# Between Glycine and Acid: A Nanobody Meets a Nucleoid-Associated Protein

Let's start with the surface. Our target is a YbaB/EbfC family nucleoid-associated protein from Streptomyces, and the site is an awkward mixture. One side is a strand and loop rich in glycine, G39 to G42, which offers backbone but almost no side chain to hold. The other is a stretch of loop and helix carrying acidic residues, D65, D68 and D74, with small polar neighbors such as S62 and T71. How does a binder serve both?

The target sequence: MPERESVDFTSLAVQAQQMQDRLSEVQADMAAVEAVGHGGGGLVTATVSGEGRLVALRMDPSVIDPADPETLTDMIIAAVDGAHLAVAKERLKHMTDVTDSIGGIVDRLHRSTSDAGPGVTPVFPSRRERPSAARPTRRQR

The binder is a nanobody, a single antibody domain that reaches its target mainly through three variable loops, CDR1, CDR2 and CDR3. Residues are numbered sequentially along each chain, not by an antibody scheme.

The starting nanobody: QVQLQESGGGLVQAGGSLRLSCAASGSIVSKRPMTWYRQAPGKQREWVATMRKSGETLYASSVEGRFTLSRDNAKNTVYLQMNSLKPEDTAVYYCNLVKPGRDYWGQGTQVTVSS

Structure prediction before any mutation:
Amino acid sequence: MPERESVDFTSLAVQAQQMQDRLSEVQADMAAVEAVGHGGGGLVTATVSGEGRLVALRMDPSVIDPADPETLTDMIIAAVDGAHLAVAKERLKHMTDVTDSIGGIVDRLHRSTSDAGPGVTPVFPSRRERPSAARPTRRQR
Amino acid sequence: QVQLQESGGGLVQAGGSLRLSCAASGSIVSKRPMTWYRQAPGKQREWVATMRKSGETLYASSVEGRFTLSRDNAKNTVYLQMNSLKPEDTAVYYCNLVKPGRDYWGQGTQVTVSS
Repeated sequence: MPERESVDFTSLAVQAQQMQDRLSEVQADMAAVEAVGHGGGGLVTATVSGEGRLVALRMDPSVIDPADPETLTDMIIAAVDGAHLAVAKERLKHMTDVTDSIGGIVDRLHRSTSDAGPGVTPVFPSRRERPSAARPTRRQR
Repeated sequence: QVQLQESGGGLVQAGGSLRLSCAASGSIVSKRPMTWYRQAPGKQREWVATMRKSGETLYASSVEGRFTLSRDNAKNTVYLQMNSLKPEDTAVYYCNLVKPGRDYWGQGTQVTVSS
């Protein structure tokens, strides 16, 4: 009876730690992202960090016209908006990596507990049924 | 919304001339700077020339003396006269205009200069 009550909590704990480590890594990667946006066809560039800070702003002297400051302002806004969009795209890419990583960890957890009989091709997450419902089992036919 | 249409590109021999046009919708040529860029295959887009709102013209050093901007406000069109063309001028030429929040681009016109 002790062996039946002995679930491999060490393996589950390792897998949980791997997931936590992966999430921390992804968060650090997202914060380190920098992306460039352009205005005025590239004569104004802006660099924004994953934290949303404007890190750099560069402009070609040809766009500096004291008689038309409003166009320069428009170019700056376009560059900054473009940089934020570029950061958002990079952050989405990292979120896809997290989803893939979580899927792999869930699959390993599913196999670890699968001797209780899964039945059909898994579909997350109604099958992410918890320890109270975490009853994925391998069907031996 | 502003629409830009480039035209006037083509194939020309070195030393020849072409005139590009950028026609804009919305009566904006005299109210905003109009800029020409070019992009050769595998290279970054390069600034060529700017017509400021005042009518003042600015040129990249690589084209100064050979290219001339002009505009026709009645036709809402900016022209790029390209003389003494070199094979290095081969690129797709784009016109650009900026309004609040974004740049407007034409679809580009191909210029090919044969040696």

In the starting model, the binder's R32 forms a salt bridge with the target's D74, and K53 forms another with D68. On the glycine side, the binder's D103 hydrogen-bonds through its side chain to the backbone of G40 and G41, while Y37 and W105 rest against G41.

A caution before we begin: the structures and the binding outcomes are all computed estimates, and none has been measured. Each variant is compared with the best design so far, which at first is the starting one.

## The tip of CDR3

The first mutation is G101Y, in CDR3. It ranks about level, so the starting design stays in place. Glycine 101 makes only glancing contact with the target's D74, I77, A78 and D81. Tyrosine settles against I77 and D81, and the binder's R52 picks up a salt bridge with D65. The added contacts bring no predicted gain, and they don't tell us why.

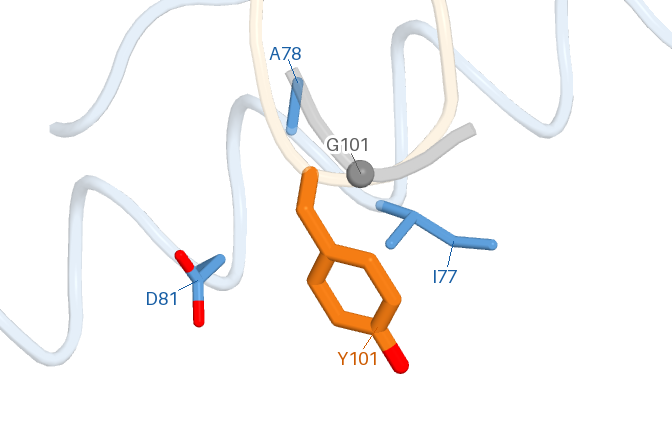
Close-up of G101Y, with the old side chain in gray, the new one in orange, and the target's I77, A78 and D81 in blue. Throughout, dashed lines are the polar contacts of just the one model drawn; some don't hold up in repeat predictions, and the text doesn't count them.

## CDR2 and CDR1 along the acidic side

Now to CDR2, and R52E. This variant ranks worse and is set aside. Arginine 52 uses its side chain to hydrogen-bond to the backbone of the target's S62 and I64, and it lies against D65. With glutamate, the model can't place the residue reliably enough to read its contacts. A likely reason is charge: the mutation puts a negative group beside an aspartate.

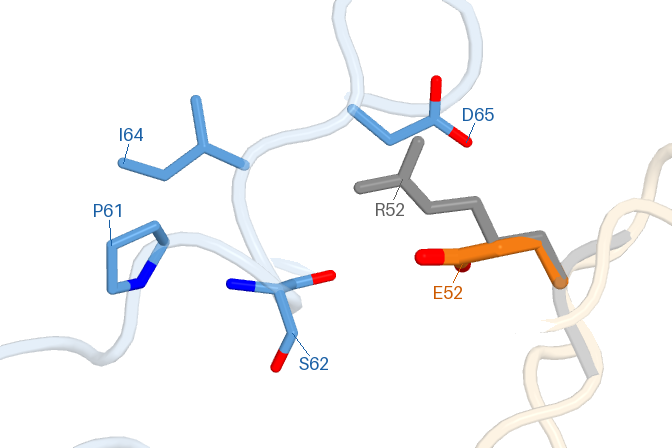
Close-up of R52E, laid onto the earlier design's pose, with the target's P61, S62, I64 and D65.

L58Q, also in CDR2, is predicted to impair binding, and the starting design remains the reference. Leucine 58 sits against the target's S62. Glutamine's position there is too uncertain to interpret. Perhaps the site prefers a greasy side chain to a polar one, even though its partner is a serine.

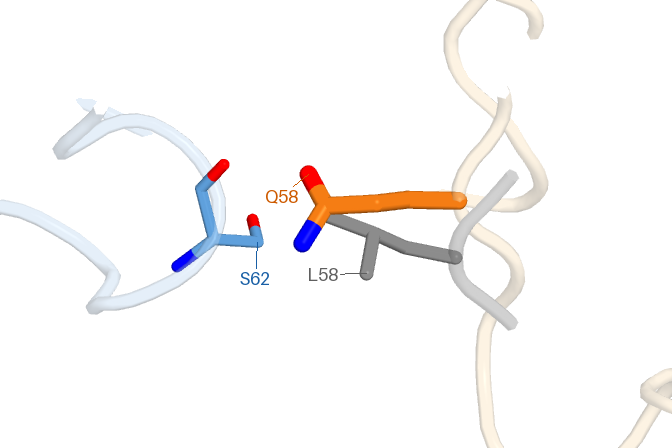
Close-up of L58Q, with the target's S62.

In CDR1, the mutation is R32T. It ranks worse, and again nothing is carried forward. The arginine's salt bridge with the target's D74 is the contact at stake, and the model gives no dependable placement for the threonine. Threonine has no charge to offer an aspartate, which probably accounts for at least part of the loss.

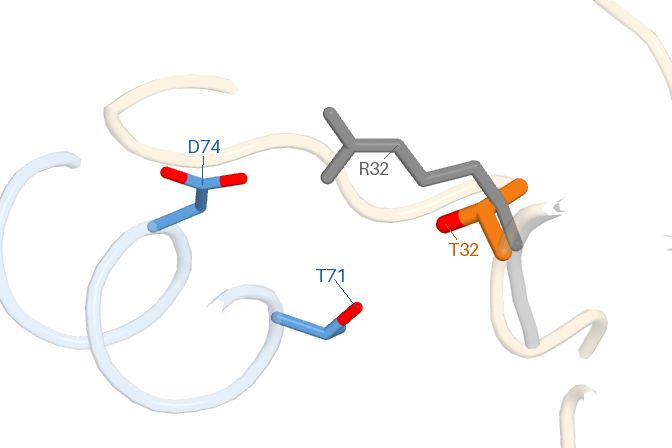
Close-up of R32T, laid onto the earlier design's pose, with the target's T71 and D74.

## The start of CDR3, by the glycine loop

Next is N96L, at the beginning of CDR3. This variant ranks better and becomes the best design so far. Asparagine 96 only grazes the target's G40 and G41, whereas leucine lies firmly against G40. The binder's V98 loses its contact with D74 along the way, so the change isn't free. The inference is that a hydrophobic side chain makes better use of bare glycine surface than a polar one does.

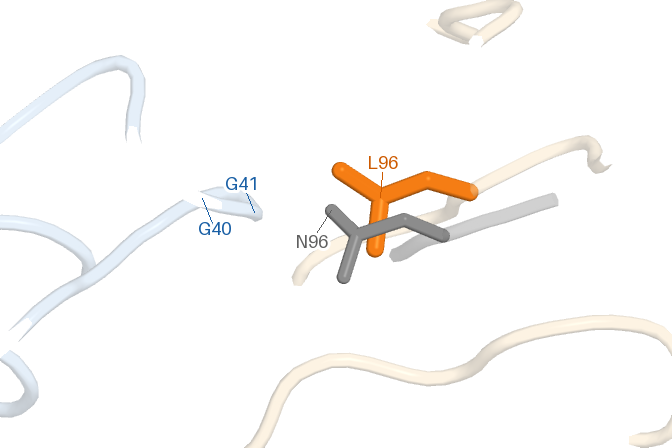
Close-up of N96L, with the target's G40 and G41.

## The CDR1 proline and the CDR2 leucine

With L96 in place, we return to CDR1 for P33A. It ranks far worse, so the design with L96 stands. Proline 33 rests on the target's T71, a contact that can't be read with any assurance once alanine takes over. Alanine is smaller, and may simply leave too little surface to cover the threonine.

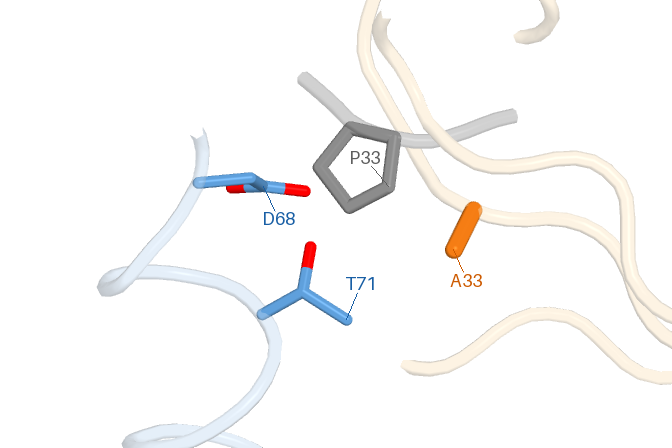
Close-up of P33A, with the target's D68 and T71.

L58N takes us back to the CDR2 leucine. The predicted loss is large, and the variant is dropped. As with glutamine earlier, the leucine's contact with the target's S62 gives way to a side chain the model can't position clearly. Two polar replacements have now fallen short here, which strengthens the case for a hydrophobic residue.

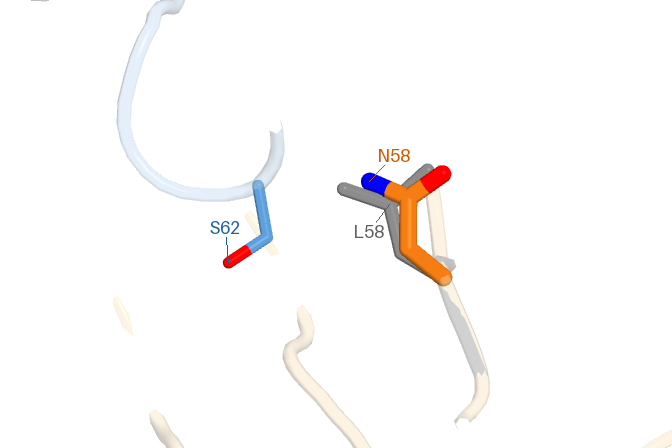
Close-up of L58N, laid onto the earlier design's pose, with the target's S62.

## Lysine 99 in CDR3

K99W swaps a charged side chain for a large aromatic one. It ranks about the same, and the best design so far is unchanged. Lysine 99 has only a marginal contact with the target's D74, and so does tryptophan. Nearby, the binder's D103 no longer sits against G40. A residue this loosely engaged probably has little influence on the interface.

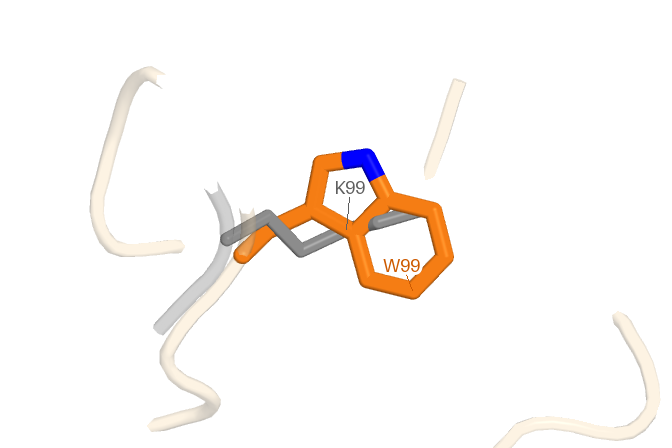
Close-up of K99W, with the old binder laid onto the new pose and no target residue near enough to be drawn.

At the same position, K99E reverses the charge. This one also comes out roughly even, and it isn't carried forward. One might expect a glutamate near the target's D74 to be costly. But the contact is as faint after the mutation as before, so the charge may sit too far from its neighbor to matter much.

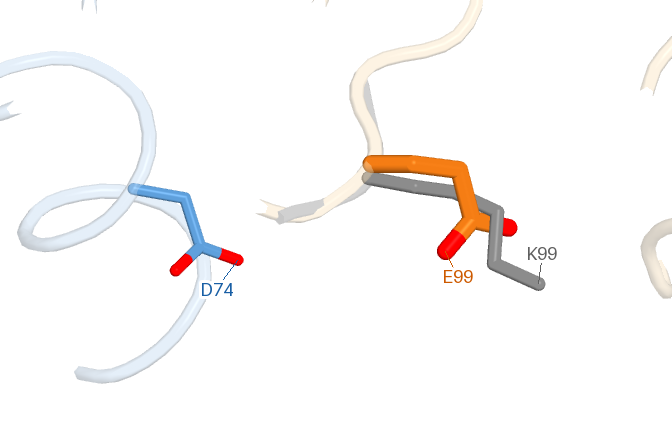
Close-up of K99E, with the target's D74.

## Back through CDR2 and CDR1

K53E, in CDR2, is another reversal of charge. It ranks far worse, and the best design so far holds. Lysine 53 lies along the target's D68 and forms a salt bridge with it, so this residue, unlike K99, is fully engaged. Glutamate would set negative against negative, a plausible cause of the loss, though its modeled position is too unsure to show the clash itself.

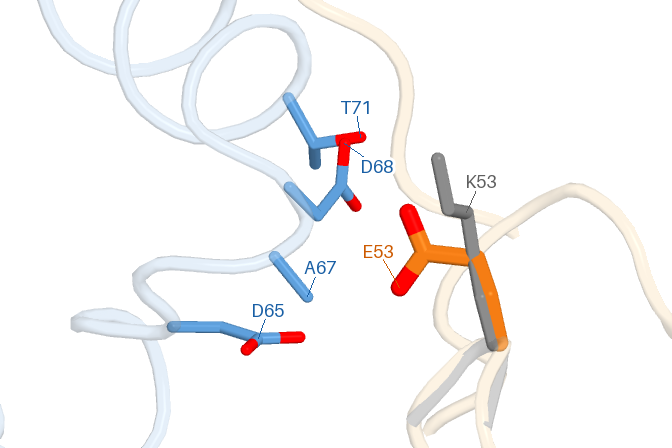
Close-up of K53E, laid onto the earlier design's pose, with the target's D65, A67, D68 and T71.

P33T revisits the CDR1 proline, and it too is predicted to impair binding severely. The proline stays. Threonine is nearer to proline in size than alanine is, yet its contacts can't be read reliably either. Size alone therefore seems an incomplete explanation, and threonine's polarity may count against it beside the target's T71.

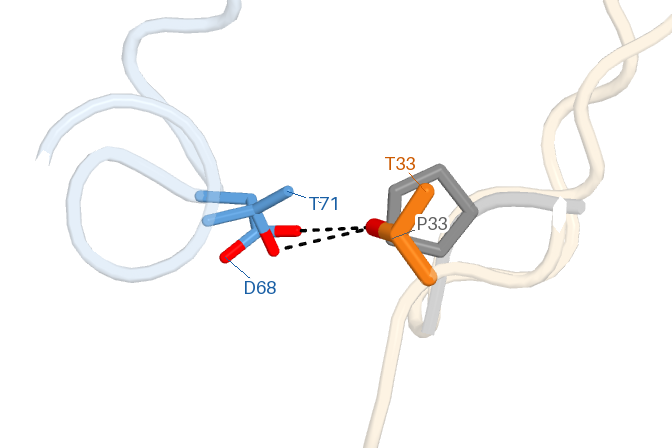
Close-up of P33T, with the target's D68 and T71.

R52K is the gentlest change yet on paper, one positive side chain for another. It ranks far worse and is discarded. Arginine 52 hydrogen-bonds to the backbone of the target's S62 and I64 while lying against D65. Lysine keeps the charge, but the model doesn't hold it in a clear position. Positive charge is evidently not enough, and arginine's greater capacity for hydrogen bonding may be what's missing.

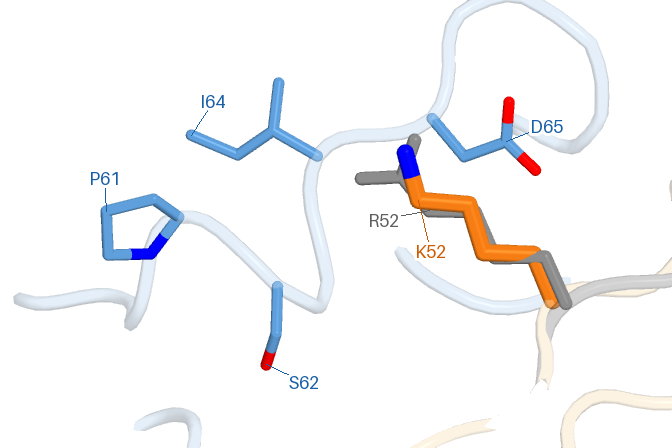
Close-up of R52K, laid onto the earlier design's pose, with the target's P61, S62, I64 and D65.

## CDR3 against the helix and the glycine loop

P100R, in the middle of CDR3, ranks far better and becomes the new best design so far. Proline 100 merely rests against the target's D74. Arginine 100 makes a hydrogen bond to D74, and does so through its backbone, not its charged side chain. The binder's G101 adds a second backbone hydrogen bond to D74, V98 regains its contact there, and D103 now touches G39. In exchange, W47 leaves S62 and R52 loses its hydrogen bond to I64. Proline's backbone is limited in the hydrogen bonds it can make, so relieving that limit may be the key.

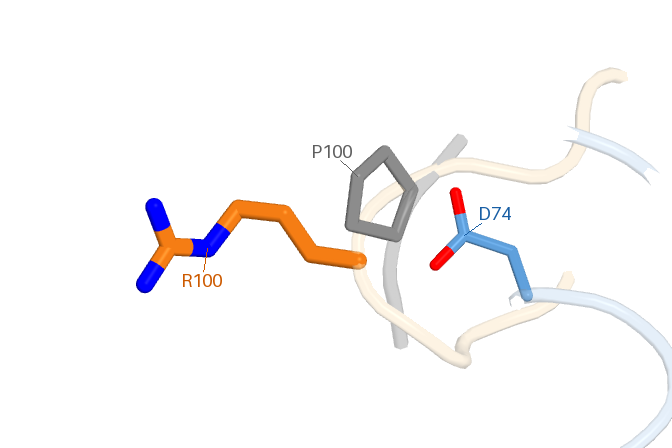
Close-up of P100R, with the target's D74.

D103E lengthens an acidic side chain and keeps its charge. It ranks far worse, so D103 is retained. The surprise is how much survives: glutamate still hydrogen-bonds to the backbone of the target's G40 and G41 and still touches G39. It loses its contact with G40, while R52 recovers its hydrogen bond to I64. Those shifts hardly explain so large a drop.

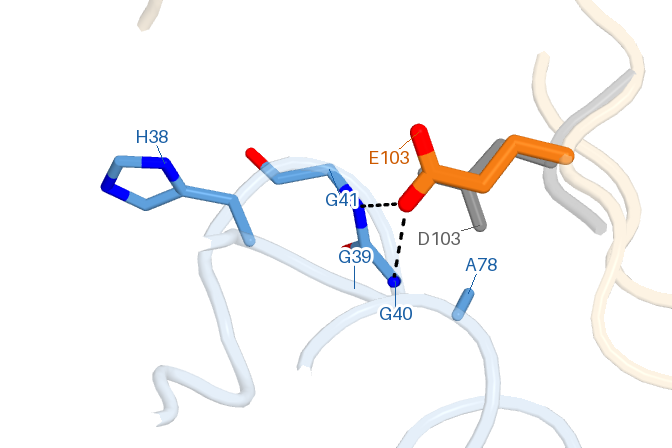
Close-up of D103E, with the target's H38, G39, G40, G41 and A78.

L96T tests the earlier leucine with something smaller and more polar. It ranks worse, and L96 remains. Leucine's contact with the target's G40 disappears, and threonine finds no lasting one of its own. R52 again regains its bond to I64, without rescuing the variant. This fits the idea that hydrophobic surface is what counts at this spot.

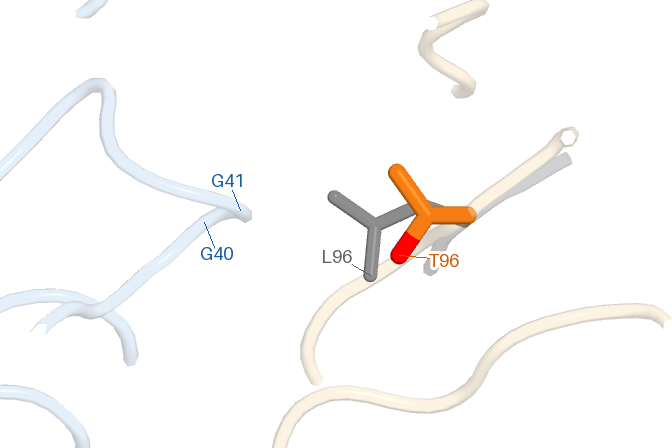
Close-up of L96T, with the target's G40 and G41.

D103Q removes the charge and adds length. Binding is predicted to be much poorer, and the aspartate stays once more. Yet the contacts look richer: glutamine's side chain hydrogen-bonds to the backbone of the target's H38, G40 and G41 and reaches A78, while Y37, W47 and R52 all gain contacts elsewhere. The contact list can't account for this result. What glutamine and glutamate share is extra length, which may be the trouble.

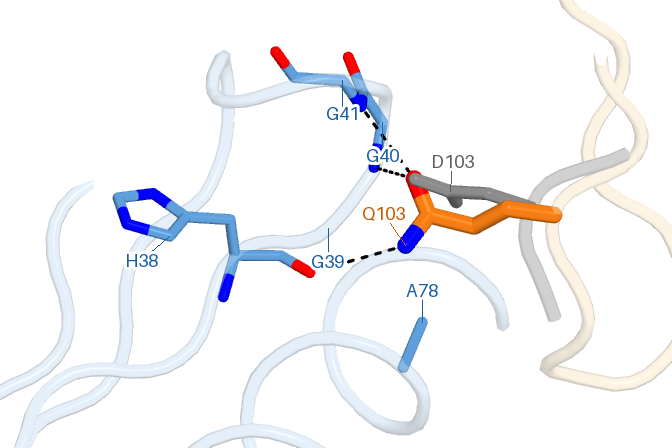
Close-up of D103Q, with the target's H38, G39, G40, G41 and A78.

V98I adds a little bulk to a CDR3 valine. It ranks worse, and valine is kept. Isoleucine preserves the contacts with the target's D74 and M75 and even adds G40, so nothing in the contacts explains the decline. Possibly the space is already well filled.

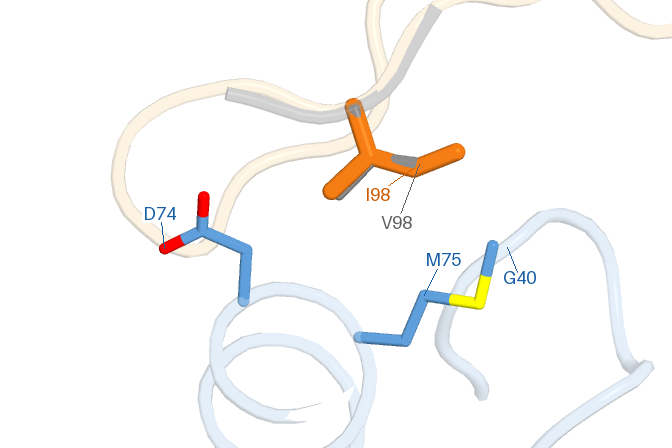
Close-up of V98I, with the target's G40, D74 and M75.

L96R puts a long, charged side chain where leucine meets the target's G40. It ranks far worse and isn't adopted. The model gives arginine no trustworthy position. A charged group is probably a poor replacement for a hydrophobic one against this glycine.

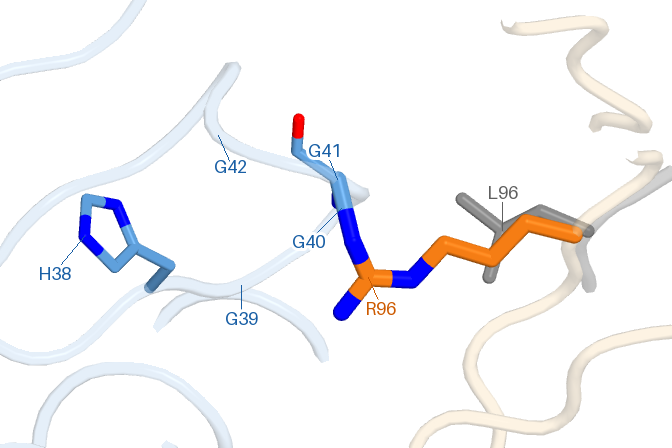
Close-up of L96R, with the target's H38, G39, G40, G41 and G42.

## The whole interface

The overall best design carries two mutations, N96L and P100R. It ranks far better than the starting nanobody, though its predicted interface is only moderately confident.

The final sequence: QVQLQESGGGLVQAGGSLRLSCAASGSIVSKRPMTWYRQAPGKQREWVATMRKSGETLYASSVEGRFTLSRDNAKNTVYLQMNSLKPEDTAVYYCLLVKRGRDYWGQGTQVTVSS

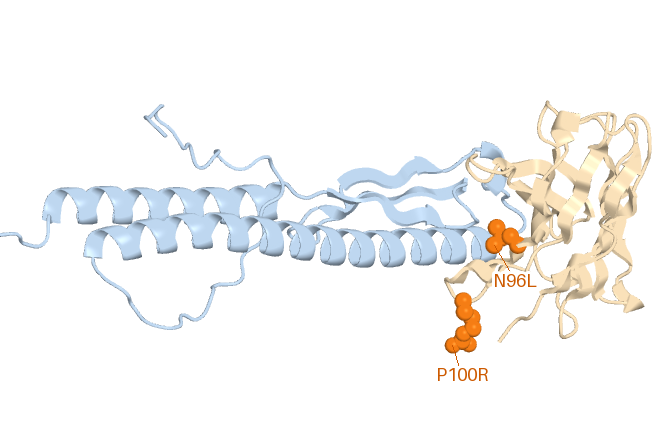
The whole final complex, with the target in pale blue, the binder in pale orange, and the side chains that differ from the start as orange spheres.

## What this target wants from a binder

On the glycine side, the predictions favor a hydrophobic residue at binder position 96, where leucine outranks asparagine, threonine and arginine. They favor aspartate at 103, bonding to the backbone of the target's G40 and G41. Longer relatives fare badly there even when their contacts look good, a reminder that more contacts needn't mean better predicted binding.

On the acidic side, they favor arginine at 32 facing D74, lysine at 53 facing D68, and specifically arginine at 52, since lysine doesn't substitute. Negative charge is best avoided at 52 and 53. That isn't a rule for the whole surface, because glutamate is tolerated at 99, where contact is slight.

Between these, proline at 33 and leucine at 58 cover T71 and S62, and neither yields well to the replacements tried. Valine at 98 is preferred to isoleucine, for reasons that remain unclear. At 100, arginine is strongly favored over proline, and the model points to backbone hydrogen bonding with D74 more than to side-chain charge. Only that one replacement is tested, so whether other residues would do as well is an open question.